Designing an antibody Fv against a PqqD family protein

Target, a PqqD family protein from Calditrichota bacterium (possibly one domain of it): MHYNLDRLKNFVISDTGFIFDPSTGEILNTNEVGCDILRCLQEGITDIDDIKQRILEKYDVDERTADKDIREFIPVLINLGLISMEDS

Starting Fv, with heavy-chain and light-chain variable domains: VH: EVQLVESGGGLVQPKGSLKLSCAASGFTFADDSMNWVRQAPGKGLEWVARINYKDKGYVTYYADSVKDRFTISRDDSQSMLYLQMNNLKTEDTAMYYCVRETFKYWGQGTSVTVSS VL: DIQMTQSPASLSASVGETVTITCRASGNLYNKVAWFQQKQGKSPQLLVYNANYLADGVPSRFSGSGSGTQYSLKINSLQPEDFGSYYCQHRSSYTRTFGGGTKLEIK

Modelled complex:
């Protein structure tokens, strides 16, 4: 699965859930896990299992919770136009 | 305070059977995939089996060395992981570890010796 | 199944030296490689995941690298506590294959 991530390149991601888009001046809110998912995407990490490993390493959560958070968050980013899916 | 406590190891003769247990606490066991890993004396780590959590259909996977002889299973209501080992061979002699999906949390192991 | 060859099988080094341990595979691992340290008599501990990410609490003298079929663990400026056994692991869709291990001994 491939995503176009160009829009995220310049986002400022806080440790606490605030995300700032310098190009538009908009502020988005998520939680700490959402911030880390966005950081993975900014680094070019798009494989779901790789993102999951990072979340599970940092947070003491179960696999189901990590799977759910990632599966629910990615479509939200697509729907907001912050990332787009590319076929390979 | 994740804890994984293995039990059920011991001395068994070749072609015998043994069932290992792993009691899990400190996390929502039902929501994690789980693994068994073994280490023969003086040897390296060998992954043995994996079982997915409920929402992934409890699918099981086995190393070729144990396929058709070992069965991994779980009881989510009791937070227990199991490894049924049949037709045991001397090369199955090892310390057996219960391991969470990320391989960050390991039990202390239970020892299995297969010897005449 | 993908075969994993870890080298060297054993290595002697002095405190303060830099060492590199290599894991090679019969096929592309797509960076799904972890590295573990096992001290004698203890359970293994995760050092590196996804080829080059340090696990929480792991000293920065450890680093992972590689892509495709070849991956390495580098330990800069060895400390006395670094001696023990090291394993690479490939995390496929269904298996969790370990390399054969490297025993790192003090010279």
């Amino acid at each position: 699965m491939h995503y176009n991530l160009d829009r995220l390149k310049n986002f400022v991601i806080s440790d606490t859930g605030f995300i700032f888009d310098p190009s538009t001046g908009e502020i988005l809110n998520t939680n700490e896990v959402g911030c880390d998912i966005l950081r993975c995407l900014q680094e070019g990490i798009t494989d779901i299992d790789d993102i999951k490993q990072r979340i599970l390493e940092k947070y003491d959560v179960d696999e189901r919770t990590a799977d759910k958070d990632i599966r629910e968050f990615i479509p939200v980013l697509i729907n907001l136009g912050l990332i787009s899916m590319e076929d390979s | 305070e994740v804890q994984l406590v293995e039990s059920g190891g011991g001395l068994v003769q070749p072609k015998g059977s043994l069932k290992l247990s792993c009691a899990a606490s400190g996390f929502t066991f039902a929501d994690d995939s789980m693994n068994w890993v073994r280490q023969a004396p003086g040897k390296g780590l060998e992954w043995v089996a994996r079982i997915n959590y409920k929402d992934k259909g409890y699918v099981t996977y086995y190393a070729d060395s144990v396929k058709d002889r070992f069965t991994i299973s779980r009881d989510d209501s009791q937070s227990m992981l199991y490894l049924q080992m049949n037709n045991l061979k001397t090369e199955d002699t090892a310390m057996y570890y219960c391991v969470r999906e990320t391989f960050k949390y390991w039990g202390q192991g239970t020892s299995v010796t297969v010897s005449s | 199944d993908i075969q994993m060859t870890q080298s060297p099988a054993s290595l002697s080094a002095s405190v303060g030296e830099t060492v590199t341990i290599t894991c090679r595979a019969s096929g592309n691992l797509y960076n799904k490689v972890a590295w573990f340290q096992q001290k004698q008599g203890k359970s293994p501990q995760l050092l590196v995941y996804n080829a080059n990410y340090l696990a929480d609490g792991v000293p920065s003298r450890f680093s992972g690298s590689g892509s495709g079929t070849q991956y390495s663990l580098k330990i800069n400026s060895l400390q006395p506590e670094d001696f023990g056994s090291y394993y690479c692991q490939h995390r496929s869709s269904y298996t969790r294959t370990f390399g054969g291990g490297t025993k790192l001994e003090i010279k």

The site was largely helical and rich in acids. The target's helices supplied Glu43, Asp49, Asp50, Gln53, Arg54, Leu56, Glu57, Glu63, Arg64, Asp67 and Arg71, and its loops supplied Ile45, Asp47, Val61 and Asp62. Numbering is sequential along each chain and follows no antibody scheme.

Every structure and effect below came from a model's assessment of the interface, and none was measured. Each variant was made from the best design so far, called the incumbent, and compared with it.

1. Heavy-chain tyrosine 53, in CDR-H2, was changed to asparagine. The tyrosine had lain against target Glu63 and Arg64 and hydrogen-bonded to Asp67. The predicted consequence for complex formation was a loss, and the starting design remained the incumbent. The variant could not be placed reliably on the target. Asparagine is polar but short, and probably could not replace the ring's broad contact surface.

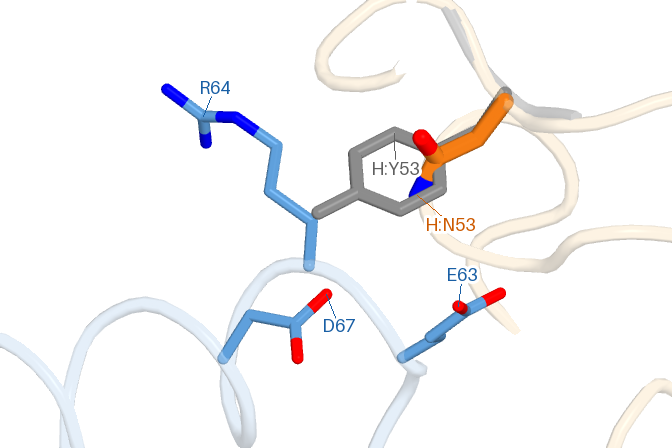
Heavy-chain tyrosine 53 to asparagine, overlaid on the earlier pose near target Glu63, Arg64 and Asp67, with the old side chain gray, the new one orange and target residues blue. Each close-up shows one of several predicted models, with close polar atoms joined by dashes; the text goes by what most predictions agree on, which may be fewer bonds.

2. Heavy-chain aspartate 31, in CDR-H1, became asparagine. The aspartate had packed against target Asp62 and Arg64, with backbone hydrogen bonds to Glu63 and Arg64 and its charge close to that of Asp62. The modelled effect on binding was an improvement, and this variant became the incumbent. Asn31 kept the packing and the backbone bond to Arg64, and added a hydrogen bond to Asp62. An amide of nearly the same shape had apparently turned a repulsion into an attraction.

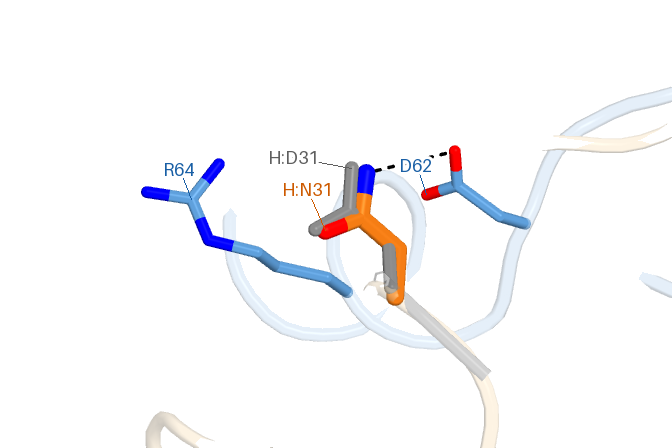
Heavy-chain aspartate 31 to asparagine, with target Asp62 and Arg64.

3. Heavy-chain threonine 28, in CDR-H1, became alanine. The threonine had only grazed target Asp62. The prediction placed the variant about level with the incumbent, and the swap was not kept. Alanine grazed Asp62 too, suggesting that this peripheral side chain contributed little.

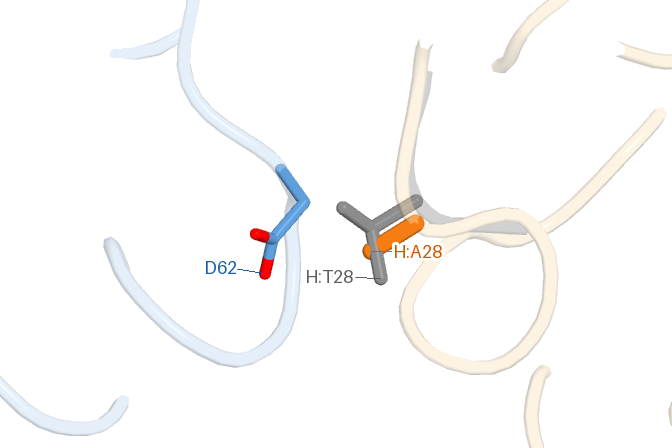
Heavy-chain threonine 28 to alanine, with target Asp62.

4. Two heavy-chain swaps came together: aspartate 55 to glycine in CDR-H2, and threonine 102 to glutamate in CDR-H3. Asp55 had packed and formed a salt bridge with target Arg64, while Thr102 had touched Leu56. The pair left the Fv a much weaker predicted binder and was dropped. No dependable pose emerged. Glycine removed a charge partner, and glutamate brought a charge toward a hydrophobic residue on an acidic helix, so either could have been responsible.

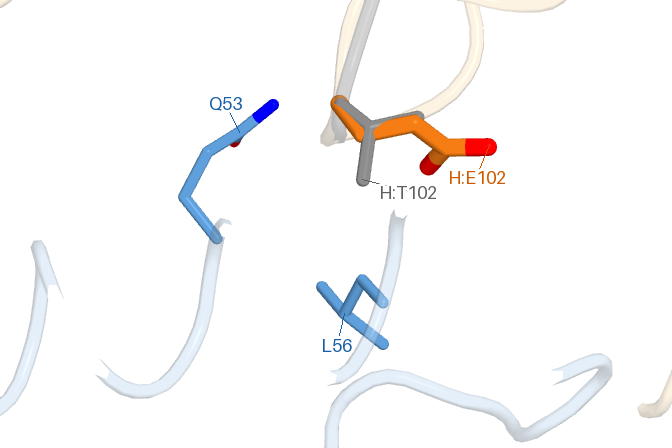
Heavy-chain threonine 102 to glutamate, overlaid on the earlier pose beside target Gln53 and Leu56.

5. Heavy-chain asparagine 31 to tryptophan was combined with heavy-chain aspartate 55 to threonine. Asn31 had hydrogen-bonded to target Asp62, and both residues had contacted Arg64, Asp55 through its salt bridge. Per the model, the swaps probably impaired recognition severely, and neither was kept. The position of the Fv became uncertain. Tryptophan may have crowded a snug polar site, and threonine could not supply the negative charge, but their effects could not be separated.

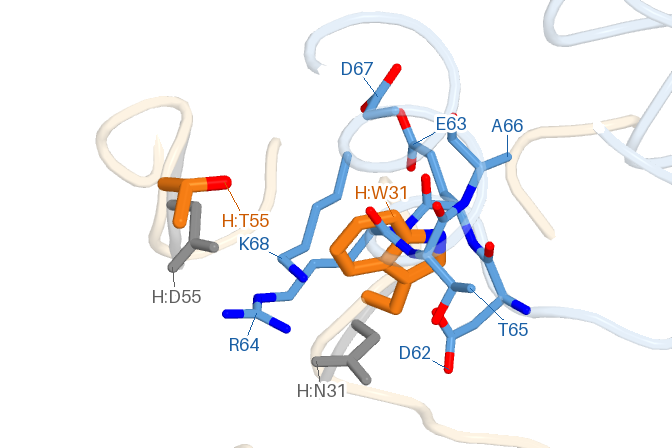
Heavy-chain asparagine 31 to tryptophan and aspartate 55 to threonine, overlaid on the earlier pose along target Asp62 to Lys68.

6. Heavy-chain tyrosine 53, which rested on target Glu63 and Arg64 and bonded to Asp67, became lysine. Once this swap was introduced, the predicted interaction weakened greatly, and the incumbent stood. There was no trustworthy pose from which to read contacts. Lysine might have paired with the acids, but it would also have approached Arg64. Together with the asparagine result, this suggested that the site needed the tyrosine's shape as well as its polarity.

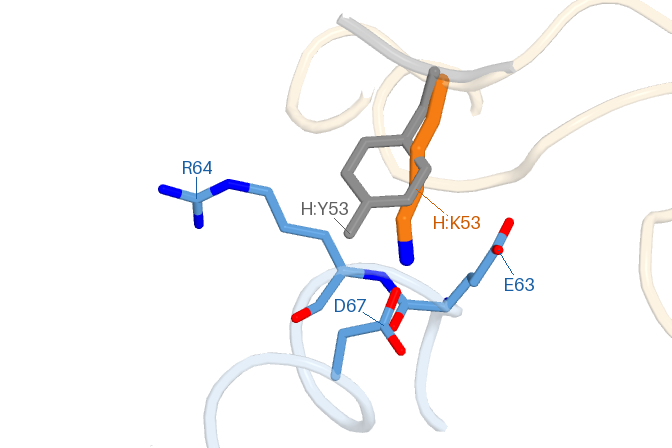
Heavy-chain tyrosine 53 to lysine, overlaid on the earlier pose near target Glu63, Arg64 and Asp67.

7. Heavy-chain alanine 30 to glycine, in CDR-H1, accompanied heavy-chain threonine 102 to isoleucine. Ala30 had made no consistent target contact, and Thr102 had packed against Leu56. The computed result for complex formation was a gain, and both swaps entered the incumbent. Gly30 still made no regular contact, whereas Ile102 reached Gln53, Leu56 and Glu57. Light-chain Arg91, in CDR-L3, also gained a salt bridge to target Asp50. The larger hydrophobic side chain plausibly fitted the helix better, although a contribution from glycine's flexibility could not be excluded.

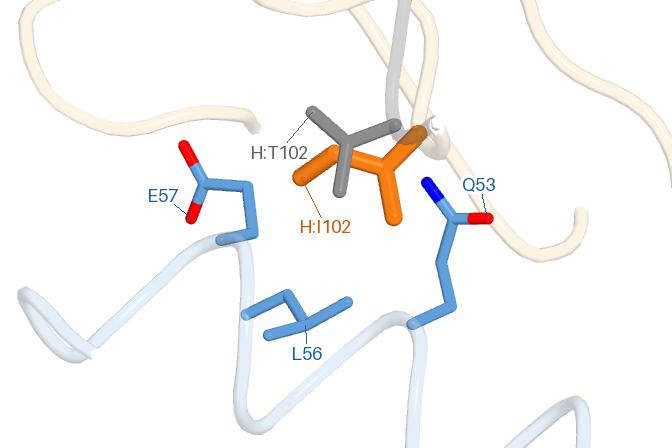
Heavy-chain threonine 102 to isoleucine, with target Gln53, Leu56 and Glu57.

8. Heavy-chain asparagine 31 to glutamate was paired with light-chain arginine 91 to lysine. Asn31 had hydrogen-bonded to target Asp62, while Arg91 had formed a salt bridge with Asp50 and a hydrogen bond with Gln53. Against the incumbent, predicted binding showed a large reduction, and the pair was discarded. Glu31 put a negative charge back beside Asp62. Lys91 kept the Gln53 bond but missed Asp50, and heavy-chain Ile102 lost contact with Glu57. Both the renewed repulsion and the missing bridge were plausible causes.

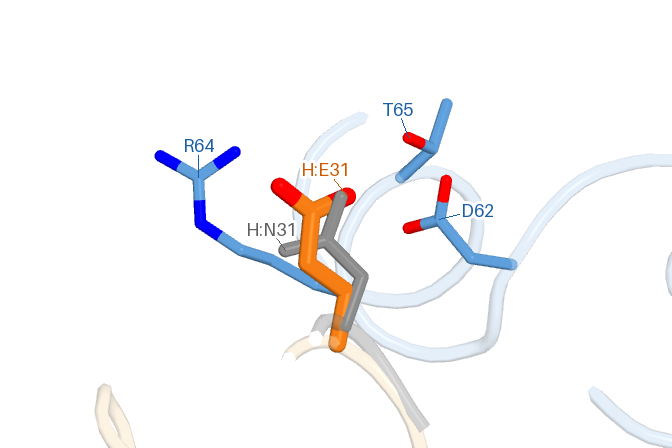
Heavy-chain asparagine 31 to glutamate, with target Asp62, Arg64 and Thr65.

9. Heavy-chain aspartate 32 to lysine, in CDR-H1, came with light-chain tyrosine 49 to phenylalanine, in the framework. Asp32 had packed against target Asp62 and bonded to the Glu63 backbone, despite lying near both acids. Tyr49 had covered Gln53, Arg54 and Glu57. The model ranked this variant far below the incumbent, which was retained. Lys32 still touched Asp62 but bonded to the Val61 backbone instead and made no salt bridge, while Phe49 kept the tyrosine's packing partners. With like-charge contacts relieved and packing preserved, the contacts did not readily explain so large a loss.

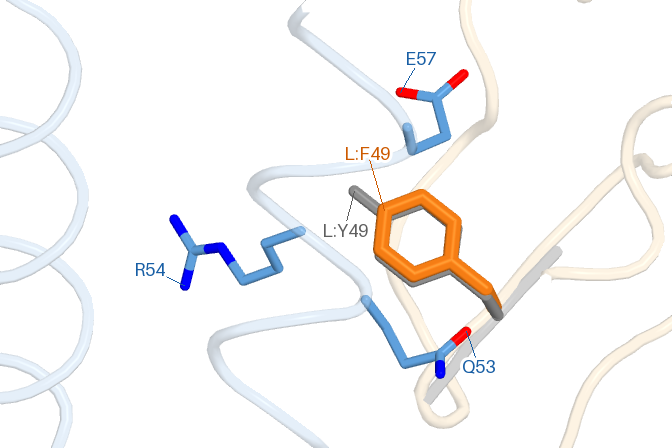
Light-chain tyrosine 49 to phenylalanine, with target Gln53, Arg54 and Glu57.

10. Heavy-chain lysine 56, in CDR-H2, became glutamate. The lysine had formed salt bridges in the starting model, but in the incumbent it only brushed target Asp67. The swap left an Fv expected to bind about equally well, and it was not adopted. Glu56 formed a salt bridge with Arg71 but lay near Asp67, and heavy-chain Ile102 and light-chain Asn50 lost their packing against Gln53. With both charges nearby on the target, attraction and repulsion may have roughly cancelled.

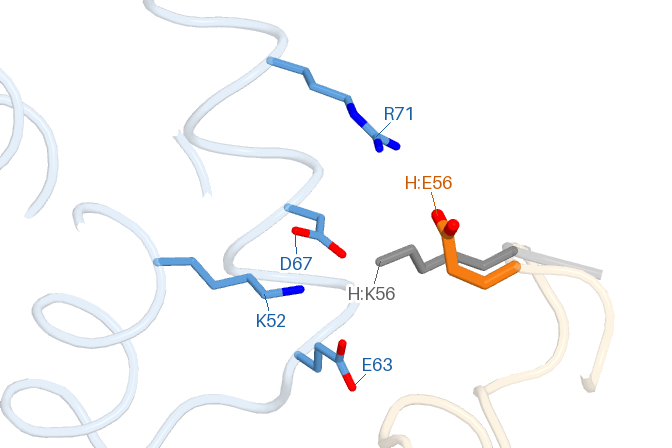
Heavy-chain lysine 56 to glutamate, with target Lys52, Glu63, Asp67 and Arg71.

11. Light-chain arginine 91, the partner of target Asp50 and Gln53, became glutamine. According to the model, recognition was probably much impaired, so arginine stayed. No convincing pose was found. Glutamine can hydrogen-bond but has neither arginine's charge nor its reach. Since lysine had also missed Asp50, the long side chain and its guanidinium group may both have mattered.

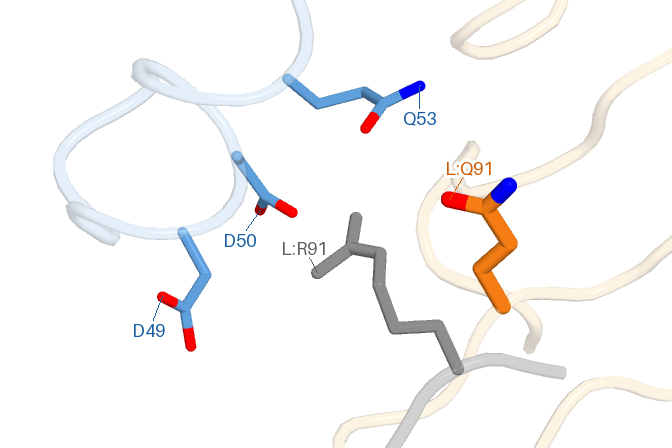
Light-chain arginine 91 to glutamine, with target Asp49, Asp50 and Gln53.

12. Heavy-chain lysine 56 to aspartate was combined with heavy-chain isoleucine 102 to threonine. Lys56 had been in marginal contact with target Asp67, and Ile102 had spanned Gln53, Leu56 and Glu57. With these swaps, the modelled interaction weakened, and the incumbent was unchanged. Asp56 sat near the like charge of Glu63, and Thr102 touched only Leu56. Heavy-chain Lys104 gained packing against Glu57, but light-chain Arg91 lost its bridge to Asp50. This partial reversal of variant 7 supported a role for isoleucine, though the added acid could have shared the blame.

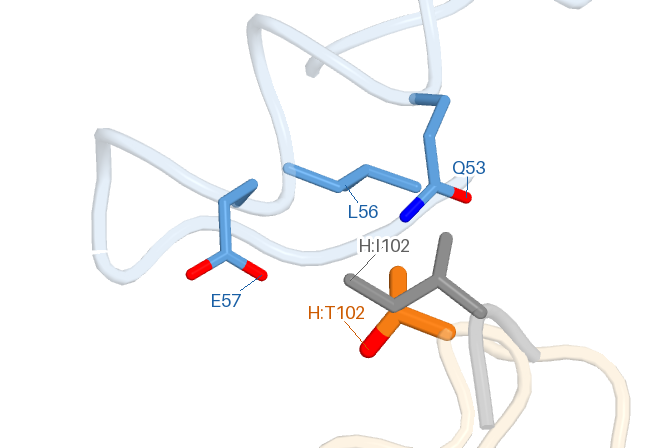
Heavy-chain isoleucine 102 to threonine, with target Gln53, Leu56 and Glu57.

13. Heavy-chain glutamate 101, in CDR-H3, became threonine. The glutamate had pressed against target Glu63, acid against acid. The predicted outcome for the complex was a gain, and the variant became the incumbent. Thr101 hydrogen-bonded to Glu63, and light-chain Arg91 gained packing against Gln53. As at heavy-chain position 31, the likely benefit came from replacing a repelling carboxylate with a neutral hydrogen-bond donor.

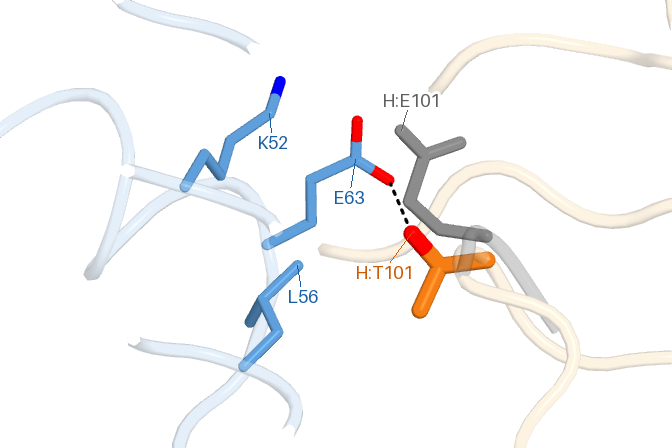
Heavy-chain glutamate 101 to threonine, with target Lys52, Leu56 and Glu63.

14. Light-chain lysine 32, in CDR-L1, became arginine. The lysine had formed salt bridges with target Asp47 and Asp50. The computed effect on binding was about neutral, and lysine was retained. Arg32 kept both bridges and packed against Asp50, while light-chain Asn50 lost its packing there. Either positive side chain seemed able to serve this pair of acids.

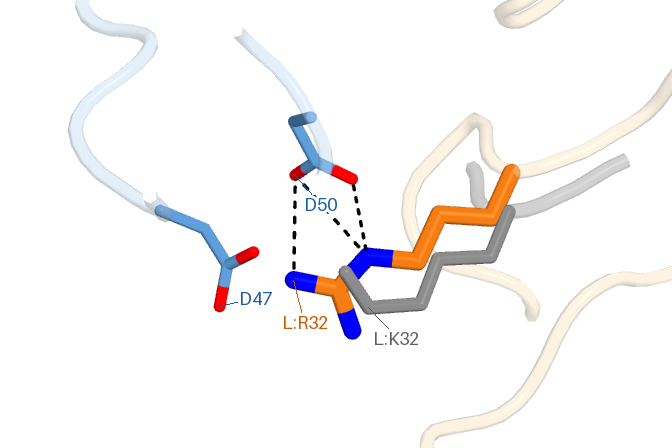
Light-chain lysine 32 to arginine, with target Asp47 and Asp50.

15. Heavy-chain aspartate 55, which packed and paired with target Arg64, became tyrosine. The prediction put this variant far below the incumbent, and it was set aside. It yielded no reliable pose, like the variants carrying glycine or threonine here, but this time the swap stood alone. All three replacements lacked the negative charge, which pointed to the Arg64 salt bridge as an anchor, although tyrosine's bulk may also have hurt.

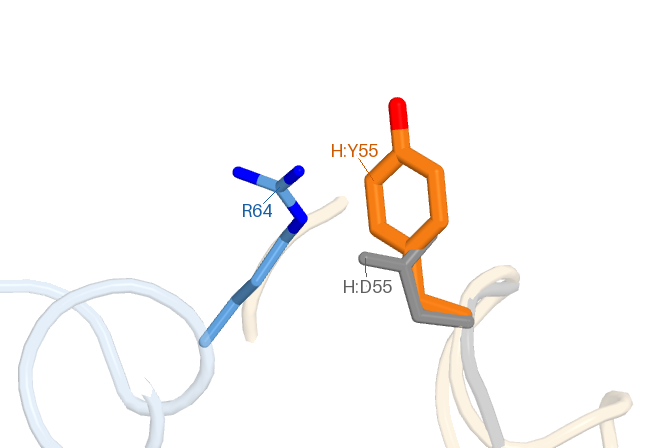
Heavy-chain aspartate 55 to tyrosine, overlaid on the earlier pose beside target Arg64.

16. Heavy-chain aspartate 32 to threonine was paired with light-chain tyrosine 53 to phenylalanine, in CDR-L2. Asp32 had touched target Asp62 and bonded to the Glu63 backbone. The tyrosine had hydrogen-bonded to Glu43 and packed against Ile45 and Arg54. The swaps made the Fv a weaker predicted binder and were not kept. Thr32 scarcely reached Asp62 or Glu63, and Phe53, lacking the hydroxyl, retained only Ile45. Either loss might have outweighed the relief of repulsion and the small gains elsewhere, such as a bond from heavy-chain Tyr53 to target Asp67.

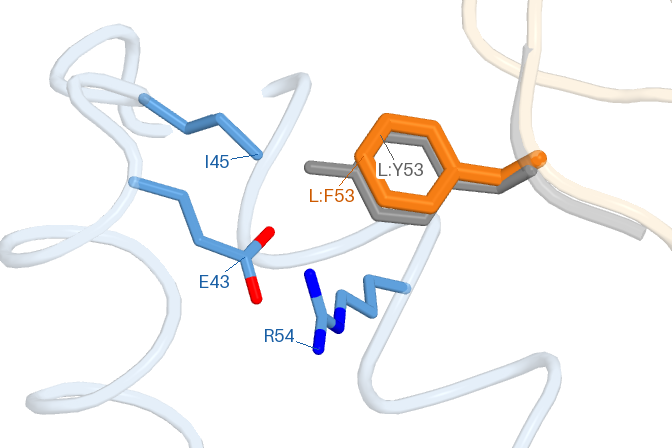
Light-chain tyrosine 53 to phenylalanine, with target Glu43, Ile45 and Arg54.

The best design overall was variant 13. It carried four heavy-chain swaps: alanine 30 to glycine, aspartate 31 to asparagine, glutamate 101 to threonine and threonine 102 to isoleucine. Its predicted binding ranked far above that of the starting design, with moderate confidence in the modelled interface.

Final Fv: VH: EVQLVESGGGLVQPKGSLKLSCAASGFTFGNDSMNWVRQAPGKGLEWVARINYKDKGYVTYYADSVKDRFTISRDDSQSMLYLQMNNLKTEDTAMYYCVRTIFKYWGQGTSVTVSS VL: DIQMTQSPASLSASVGETVTITCRASGNLYNKVAWFQQKQGKSPQLLVYNANYLADGVPSRFSGSGSGTQYSLKINSLQPEDFGSYYCQHRSSYTRTFGGGTKLEIK

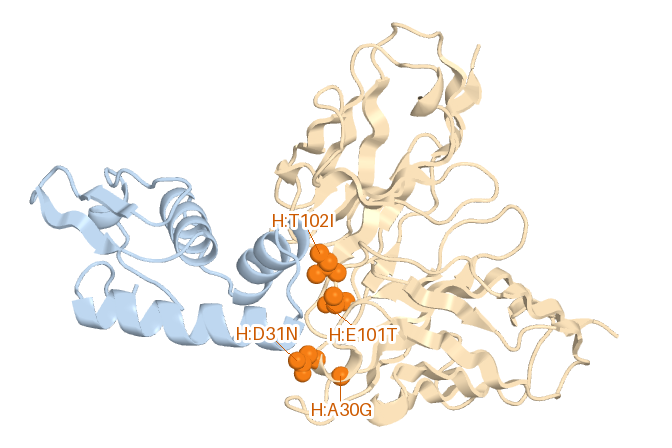
The whole final complex, with the target pale blue, the binder pale orange and the side chains that differ from the start as orange spheres.

Around target Asp62 and Glu63, the predictions favored neutral hydrogen-bond donors, with asparagine at heavy-chain 31 and threonine at heavy-chain 101. Around target Arg64, they favored the acid of heavy-chain Asp55 and the ring of heavy-chain Tyr53. The helix face bearing Gln53, Leu56 and Glu57 appeared to suit hydrophobic packing by heavy-chain Ile102, flanked by light-chain Tyr49 and a salt bridge from heavy-chain Lys104, which was never varied. Target Asp47 and Asp50 were well matched by positive charge, with lysine or arginine at light-chain 32 and, for Asp50, arginine at light-chain 91. Heavy-chain positions 28 and 56 each tolerated a single swap without predicted benefit.

The predictions argued against acids at heavy-chain 31 and 101, and against giving up heavy-chain Tyr53, heavy-chain Asp55 or light-chain Arg91. More tentatively, since they were changed only in pairs, they favored keeping both light-chain tyrosines, 49 and 53, and heavy-chain Asp32. That aspartate lay beside two target acids, yet both variants that replaced it fared worse, so the predictions did not support removing every like-charge contact.